# Nanobody designs against an archaeal DNA polymerase subunit beta

Target, DNA polymerase subunit beta (possibly one domain of it): MVRRETLRKNFAFLEDRVLGILLYGSRVHESITSRSDNDICIVIGRRDPSLMQEIYEAVWRTIDVRGLNLDVKVFEELPLHIQVSIIHHHELLLSKNTSDLYEYFYMYRKRWKDQKHRQKLSKEEKQRLLRK

Starting nanobody, numbered sequentially along the chain: QVQLQESGGGLVQAGGSLRLSCAASGTSFRFNLMGWYRQAPGKERELVAGITSRGVTFYADSVKSRFTISRDNAKNTVYLQMNSLKPEDTAVYYCAATGPGSLTFQYWGQGTQVTVSS

The predicted pose of the binder on its target:
């Protein structure tokens, strides 16, 4: 098990280049039940290809993802329903400006509400999705 | 079940070239990252090259300028063109891939041997 302090040290080099780094539970990964001791989500804060390249390279070169048994995800690359789930259920590991992070999260929650308003599940489809 | 299958390995003389291919099957999603790792006898597995779904590439310093990674997103296939091969490049080469939004390589091929004779 990797302690939060160890995780903060390993990810500290990103603090000035990303909007936040989150720790979140395996409930977001319910379709992956075999492992996931430390689920990390990097919130870049924008869809800038050059910055994303820097972050990807920096993680590869700096963090022993395999040795620390980490599952590292990039927030901006995730489907919206997973993004919203992470927004609702996470622990903040690092963030230089929590207010900016919260404002960024608000945009995704707004998109989700708008998308849900346009999309409906039929009763039959909803019942097929439930596993009781 | 996701499966990755490498091909194109073999024996080659120093200075020669090889092209590795890795085809994916058993997936309904596009991988975020695809890449190549290698493991020489007595050494730890190391990153050789990676490529994002947007075509952004990364290389280990030891292979930069000699190796070129590319991918075909429609086929979920990744390629490694290896030029100017050296005996030090001798290793088992593994194809690897990450799931959507992930930087953690979850999917691995069985490996293909590359042997560079002097």
């Amino acid at each position: 098990m990797v302690r939060r302090e160890t995780l903060r040290k390993n990810f500290a080099f990103l603090e000035d280049r990303v909007l936040g780094i989150l720790l979140y539970g395996s409930r977001v990964h319910e379709s992956i039940t075999s492992r996931s001791d430390n689920d990390i989500c990097i919130v870049i804060g924008r869809r800038d290809p050059s910055l994303m390249q820097e972050i990807y390279e920096a993680v590869w070169r700096t963090i022993d993802v395999r040795g620390l048994n980490l599952d590292v995800k990039v927030f901006e690359e995730l489907p919206l329903h997973i993004q919203v789930s992470i927004i609702h259920h996470h622990e903040l590991l690092l963030s230089k400006n929590t207010s900016d992070l919260y404002e960024y999260f608000y945009m995704y929650r707004k998109r989700w509400k708008d998308q849900k308003h346009r999309q409906k599940l039929s009763k039959e489809e909803k019942q097929r999705l439930l596993r009781k | 079940q996701v499966q990755l299958q490498e091909s194109g390995g073999g024996l080659v003389q120093a200075g020669g070239s090889l092209r590795l291919s890795c085809a994916a099957s058993g997936t309904s999603f596009r991988f975020n990252l695809m890449g190549w790792y290698r493991q020489a006898p007595g050494k730890e597995r190391e990153l050789v090259a990676g490529i994002t779904s947007r075509g952004v590439t990364f290389y280990a310093d030891s292979v930069k300028s000699r190796f070129t990674i590319s991918r075909d997103n429609a086929k979920n296939t990744v390629y490694l063109q290896m030029n100017s091969l050296k005996p030090e490049d001798t290793a088992v080469y593994y194809c690897a891939a990450t799931g959507p939004g992930s930087l953690t390589f979850q999917y691995w091929g069985q490996g293909t041997q590359v042997t560079v004779s002097s």

All structures and binding changes came from computational prediction, not measurement.

## Design 1: p.Arg54Ser + p.Gly101Asp

p.Arg54Ser + p.Gly101Asp gave a far worse predicted binder than the start. In CDR2, Arg54 had formed a salt bridge with target Glu77 while lying near like-charged target Arg47. In CDR3, Gly101 had hydrogen-bonded backbone to backbone with target Val74. The variant had no reliable pose, leaving the cause unclear.

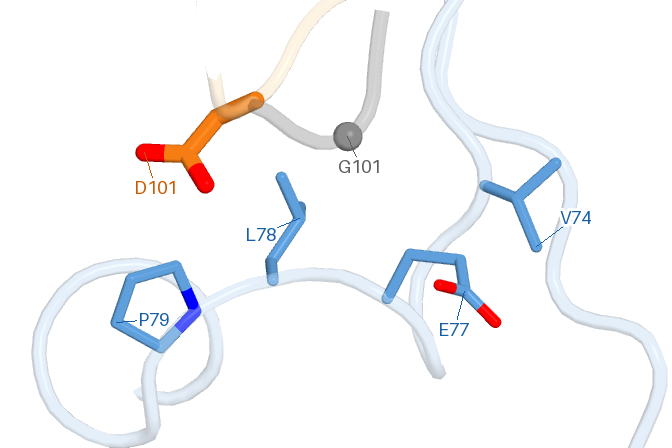
p.Gly101Asp near target Val74, Glu77, Leu78 and Pro79, with the old side chain gray, the new one orange and target residues blue. Dashes in these pictures mark polar contacts in a single prediction; the discussion ignores those that don't recur across predictions.

## Design 2: p.Phe58Tyr + p.Tyr59Phe

Predicted affinity after p.Phe58Tyr + p.Tyr59Phe was reduced. Phe58 in CDR2 had rested on a target helix at Gln53, Tyr56, Glu57 and Trp60, while the Tyr59 backbone bonded to target Arg61. The swaps only added one hydroxyl and removed another, yet the binding mode became uncertain.

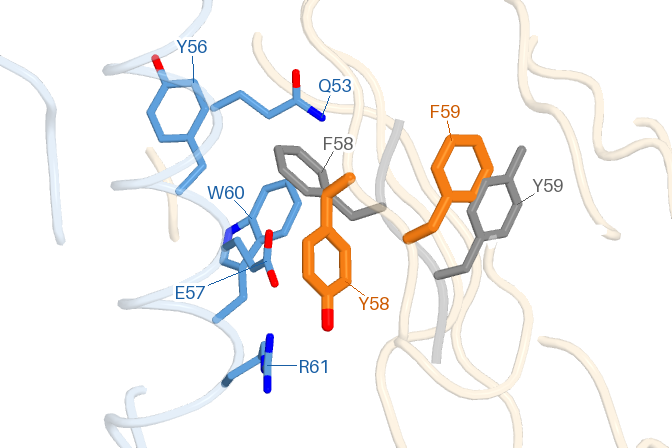
p.Phe58Tyr + p.Tyr59Phe beside target Gln53, Tyr56, Glu57, Trp60 and Arg61.

## Design 3: p.Phe58Tyr + p.Gly101Asn + p.Phe105Arg

Carrying p.Phe58Tyr + p.Gly101Asn + p.Phe105Arg, the nanobody fell far behind the start in predicted binding and could not be placed confidently. Phe105 in CDR3 had packed against target Trp60. Replacing that ring with a charge may have hurt, but the other swaps also altered contact positions.

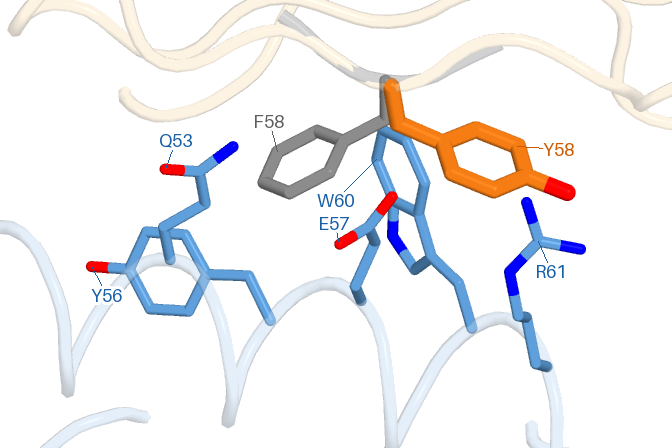
p.Phe58Tyr, laid onto the earlier pose, with target Gln53, Tyr56, Glu57, Trp60 and Arg61.

## Design 4: p.Phe58Tyr + p.Ser102Thr + p.Leu103Ala

p.Phe58Tyr + p.Ser102Thr + p.Leu103Ala made a much weaker predicted binder, with no dependable pose. In CDR3, Ser102 and the Leu103 backbone had bonded to the backbone of Val72 on a target strand. The leucine side chain had nestled among target Tyr56, Val72 and Val74, a hydrophobic space that alanine probably could not fill.

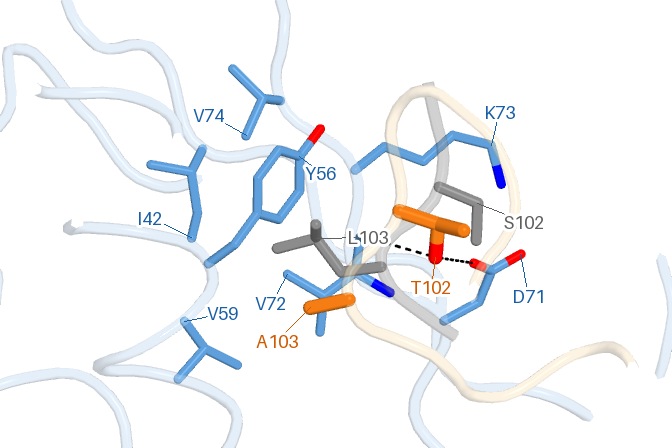
p.Leu103Ala + p.Ser102Thr near target Tyr56, Val59, Asp71, Val72 and Val74.

## Design 5: p.Phe58Leu + p.Leu103Phe

Modelled affinity dropped after p.Phe58Leu + p.Leu103Phe. The pair removed a ring from the contact with the target helix and added one between helix and strand. Both positions stayed hydrophobic, but no trustworthy pose emerged, suggesting that shape mattered too.

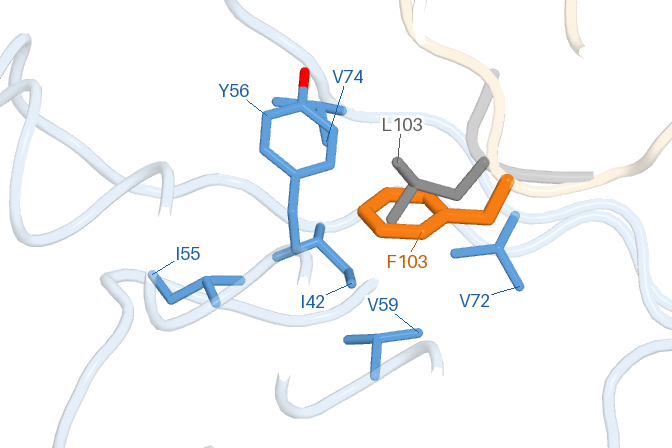
p.Leu103Phe among target Ile42, Ile55, Tyr56, Val59, Val72 and Val74.

## Design 6: p.Leu103Phe

With p.Leu103Phe alone, the nanobody was predicted to bind far less well than the start, and its placement was unresolved. The rigid ring was presumably a poor fit where branched leucine had met target Tyr56, Val72 and Val74.

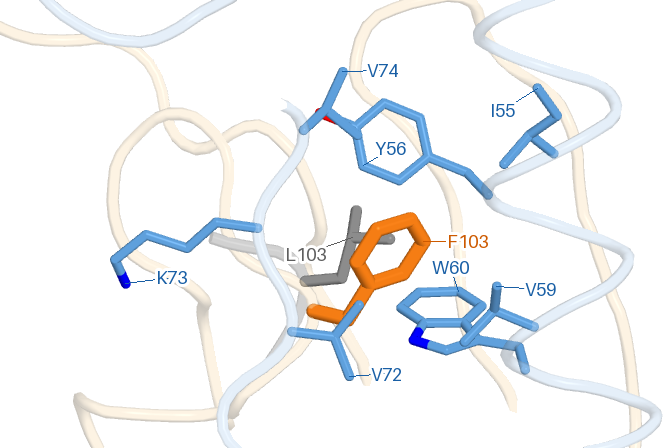
p.Leu103Phe with target Tyr56, Val59, Trp60, Val72 and Val74.

## Design 7: p.Arg54Glu

p.Arg54Glu brought essentially no change in predicted binding. Charge reversal removed both the salt bridge to target Glu77 and the repulsion from target Arg47, which the glutamate only grazed. Binder Asn32 gained a hydrogen bond to that same Glu77. These effects may have cancelled, and the start remained the working design.

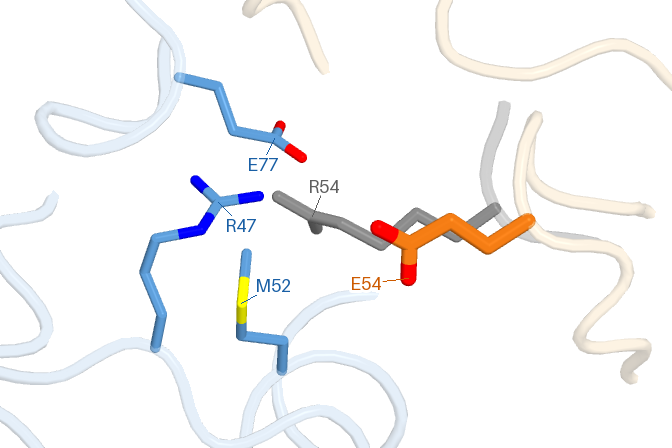
p.Arg54Glu near target Arg47, Met52 and Glu77.

## Design 8: p.Gly50Trp + p.Gly101Tyr + p.Gln106His

Computed affinity was lower after p.Gly50Trp + p.Gly101Tyr + p.Gln106His. In CDR2, Gly50 had only brushed target Trp60, whereas tryptophan pressed on target Tyr56, Glu57 and Trp60. Tyr101 reached target Leu78 and Pro79, and His106 in CDR3 bonded to target Asp37.

However, binder Phe58 shifted off target Tyr56 and Trp60 toward Arg61, and binder Tyr59 lost its backbone bond. The bulky Trp50 may have displaced these neighbors.

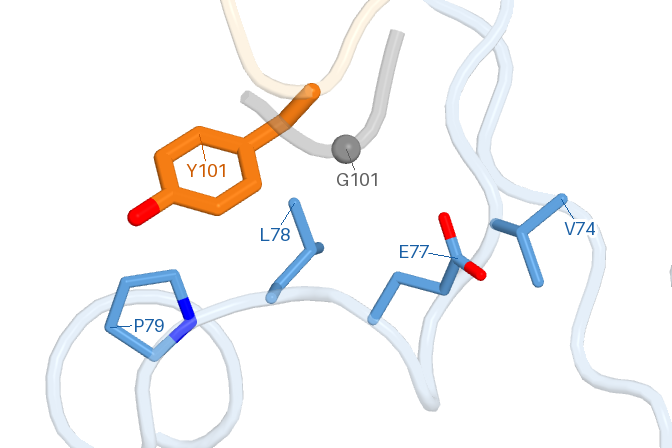
p.Gly101Tyr beside target Val74, Glu77, Leu78 and Pro79.

## Design 9: p.Val56Ile + p.Gly101Tyr + p.Gln106Arg

The nanobody with p.Val56Ile + p.Gly101Tyr + p.Gln106Arg outperformed the start in predicted binding and became the working design. Ile56 in CDR2 kept valine's contact with target Gln53. Tyr101 traded glycine's backbone bond for packing on target Lys73 and the loop residues Leu78 and Pro79. Arg106 formed a salt bridge with target Asp37, where glutamine had hardly engaged the target. Added surface and charge pairing plausibly helped, though no swap was isolated.

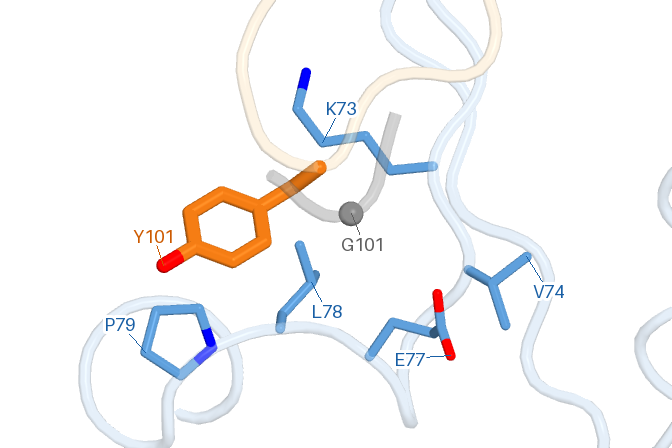
p.Gly101Tyr with target Lys73, Val74, Glu77, Leu78 and Pro79.

## Design 10: p.Thr57Gln + p.Tyr101Trp + p.Arg106Ile

p.Thr57Gln + p.Tyr101Trp + p.Arg106Ile yielded a poorer predicted binder than the working design. In CDR2, Gln57 lacked threonine's backbone bond to target Gln53. Trp101 held the target loop but missed target Lys73, and uncharged Ile106 gave up the salt bridge without finding a steady partner. Any of these losses could have contributed.

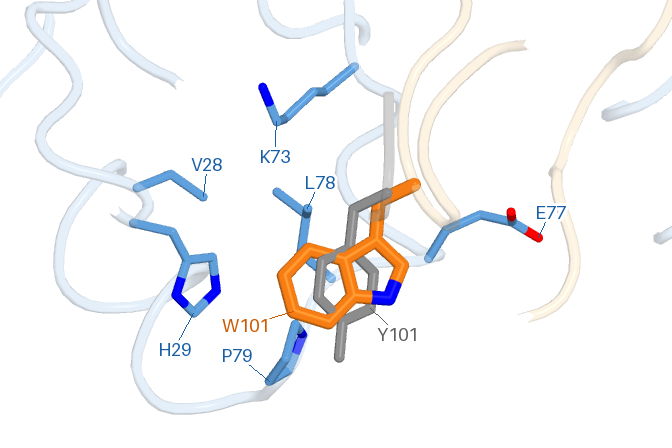
p.Tyr101Trp near target Lys73, Glu77, Leu78 and Pro79.

## Design 11: p.Gly50Thr

Predicted affinity declined after p.Gly50Thr. Threonine packed on target Trp60, but binder Thr57 lost its bond to target Gln53, and binder Tyr59 and Asp61 lost their links to target Arg61. As with tryptophan, a side chain here seemed to disturb the surrounding fit against the helix.

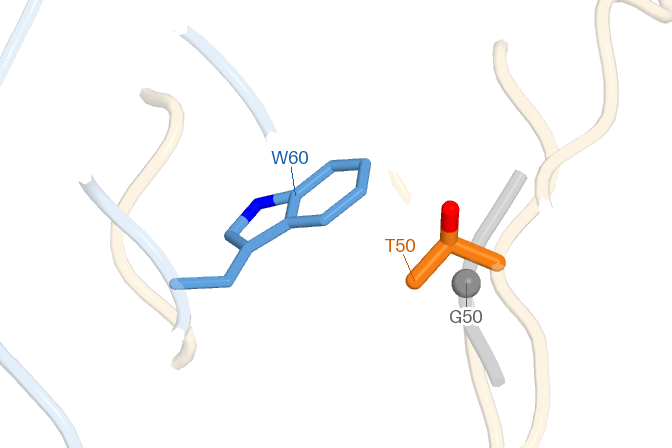
p.Gly50Thr against target Trp60.

## Design 12: p.Ile56Thr + p.Tyr101Asn

Bearing p.Ile56Thr + p.Tyr101Asn, the nanobody trailed the working design by a wide margin in modelled binding and had no settled pose. Smaller polar residues probably could not replace the packing of Ile56 on target Gln53 and of Tyr101 on target Lys73, Leu78 and Pro79.

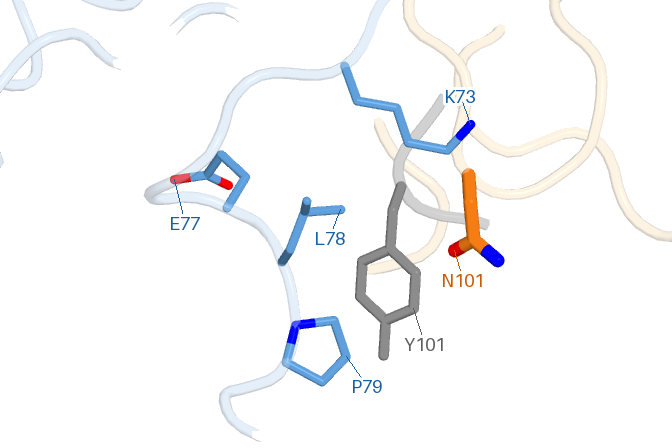
p.Tyr101Asn near target Lys73, Glu77, Leu78 and Pro79.

## Design 13: p.Leu33Asn + p.Phe58Ile

p.Leu33Asn + p.Phe58Ile produced a better predicted binder, and both swaps were carried forward. In CDR1, Asn33 kept leucine's contact with target Trp60 but not with target Tyr56. Ile58 covered the same helix residues as phenylalanine. Binder Leu103 gained a backbone bond to target Trp60 and packing on target Val74, while binder Ile56 and Thr57 released target Gln53. The changes may have let CDR3 seat more closely.

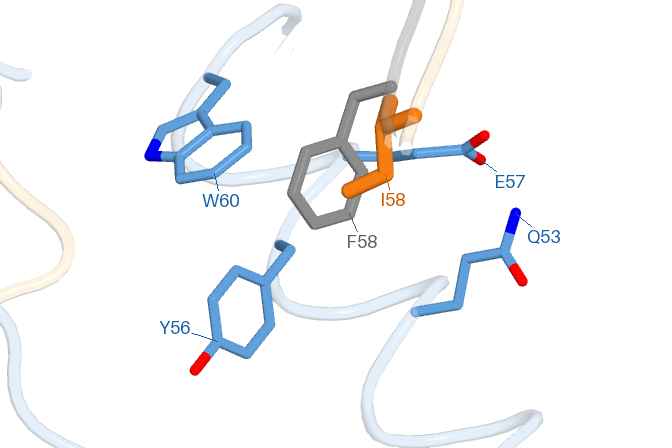
p.Phe58Ile on target Gln53, Tyr56, Glu57 and Trp60.

## Design 14: p.Thr104Tyr

Expected affinity fell after p.Thr104Tyr. Thr104 in CDR3 had hydrogen-bonded to the backbone of target Leu70 and Val72. Tyrosine packed on target Val65, Leu70 and Asp71 without those bonds, and binder Arg54 lost its salt bridge. A hydroxyl held close to the main chain apparently suited this strand better than a large ring.

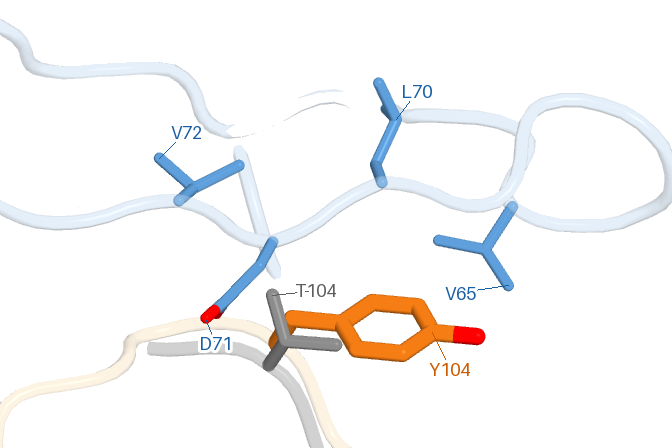
p.Thr104Tyr beside target Val65, Leu70, Asp71 and Val72.

## Design 15: p.Phe31Pro + p.Ile58Phe

With p.Phe31Pro + p.Ile58Phe, the nanobody underperformed the working design in predicted binding. Position 31 in CDR1 had no lasting target contact either way, and Phe58 touched the same residues as isoleucine. Framework Leu47 lost its packing on target Arg61, but the contacts did little to explain the result.

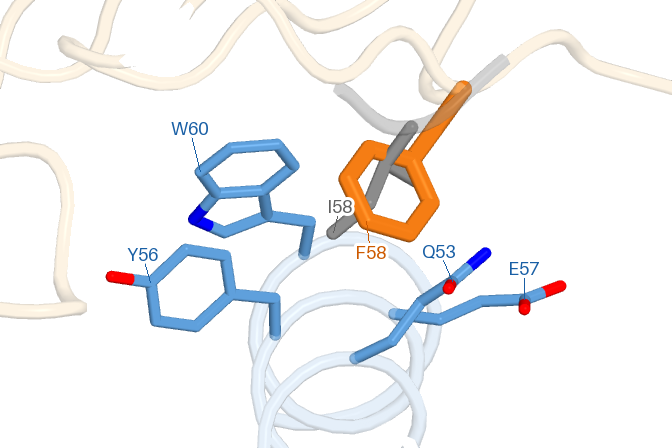
p.Ile58Phe on target Gln53, Tyr56, Glu57 and Trp60.

## Design 16: p.Leu103Pro + p.Thr104Ser

p.Leu103Pro + p.Thr104Ser left a far weaker predicted binder with no credible pose. Leu103 had combined hydrophobic packing with backbone bonds to target Trp60 and Val72. Proline lacks a backbone NH and restricts the chain, so it probably disrupted the pairing with the target strand. Serine kept a hydroxyl, and its own effect was unknown.

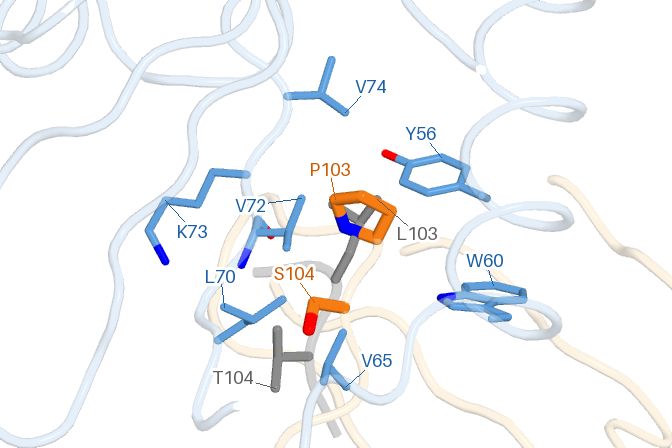
p.Leu103Pro + p.Thr104Ser near target Tyr56, Trp60, Leu70, Val72 and Val74.

## Design 17: p.Tyr101Met + p.Ser102Asn

Modelled affinity was reduced after p.Tyr101Met + p.Ser102Asn. Asn102 preserved the hydrogen bond that serine by then made to target Asp71. Met101 only skimmed target Lys73 and Glu77, losing tyrosine's hold on the loop. The missing ring was a likely cause, though binder Leu47, Arg54 and Ile58 also lost contacts.

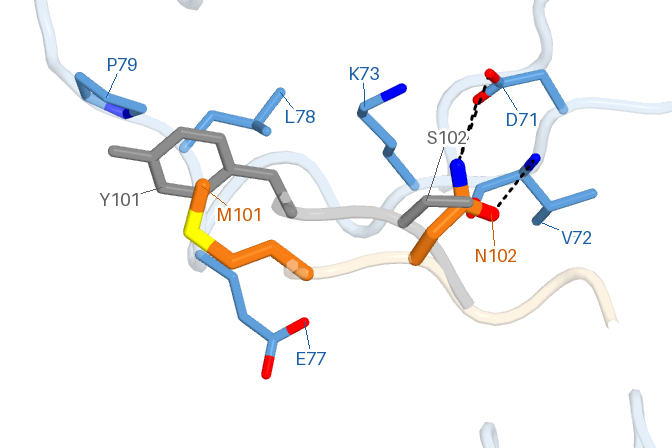
p.Tyr101Met + p.Ser102Asn near target Asp71, Lys73, Glu77, Leu78 and Pro79.

## Design 18: p.Thr52Ser

Carrying p.Thr52Ser, the nanobody surpassed the working design in predicted binding, and the swap was kept. Ser52 in CDR2 still packed on target Tyr56, now joined by binder Ile56. Removing a methyl may have eased the fit around that ring, even as a few other contacts, including the Arg54 salt bridge, disappeared.

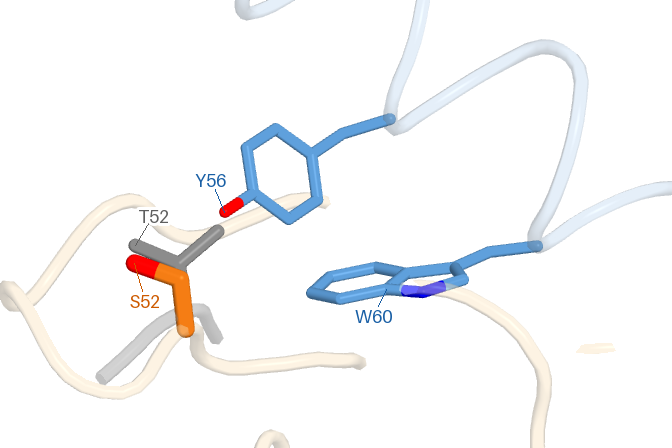
p.Thr52Ser beside target Tyr56 and Trp60.

## The final design

Design 18 was the best overall, with a confident modelled interface and far better predicted binding than the start. It carried p.Leu33Asn + p.Thr52Ser + p.Val56Ile + p.Phe58Ile + p.Gly101Tyr + p.Gln106Arg.

Final sequence: QVQLQESGGGLVQAGGSLRLSCAASGTSFRFNNMGWYRQAPGKERELVAGISSRGITIYADSVKSRFTISRDNAKNTVYLQMNSLKPEDTAVYYCAATGPYSLTFRYWGQGTQVTVSS

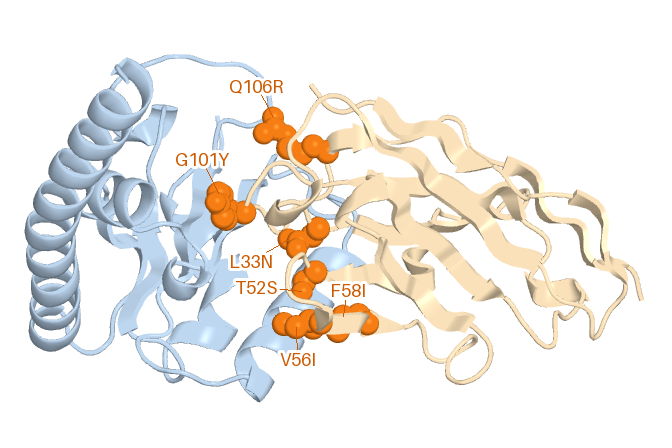
The whole final complex, with the target pale blue, the binder pale orange and side chains that differ from the start as orange spheres.

## What this target wants from a binder

The predictions favored close packing around Tyr56 and Trp60 on the target helix. Binder Ser52, Ile56 and Ile58 covered the tyrosine, while Asn33, Leu47, Ile58 and Phe105 surrounded the tryptophan. Small residues suited binder positions 50 and 52, with glycine preferred at 50.

In CDR3, they favored Leu103 for hydrophobic fit and backbone pairing with target Val72, flanked by the hydrogen-bonding Ser102 and Thr104. The leading designs also had Tyr101 against target Lys73, Leu78 and Pro79, and Arg106 paired with a target aspartate, first Asp37 and finally Asp71. Neither was tested alone. The Arg54 salt bridge appeared dispensable.

The predictions argued against added bulk at binder position 50, phenylalanine at 103 and tyrosine at 104. Alanine or proline at 103, small polar residues at 101 and tyrosine at 58 also accompanied losses, though only in combination with other swaps.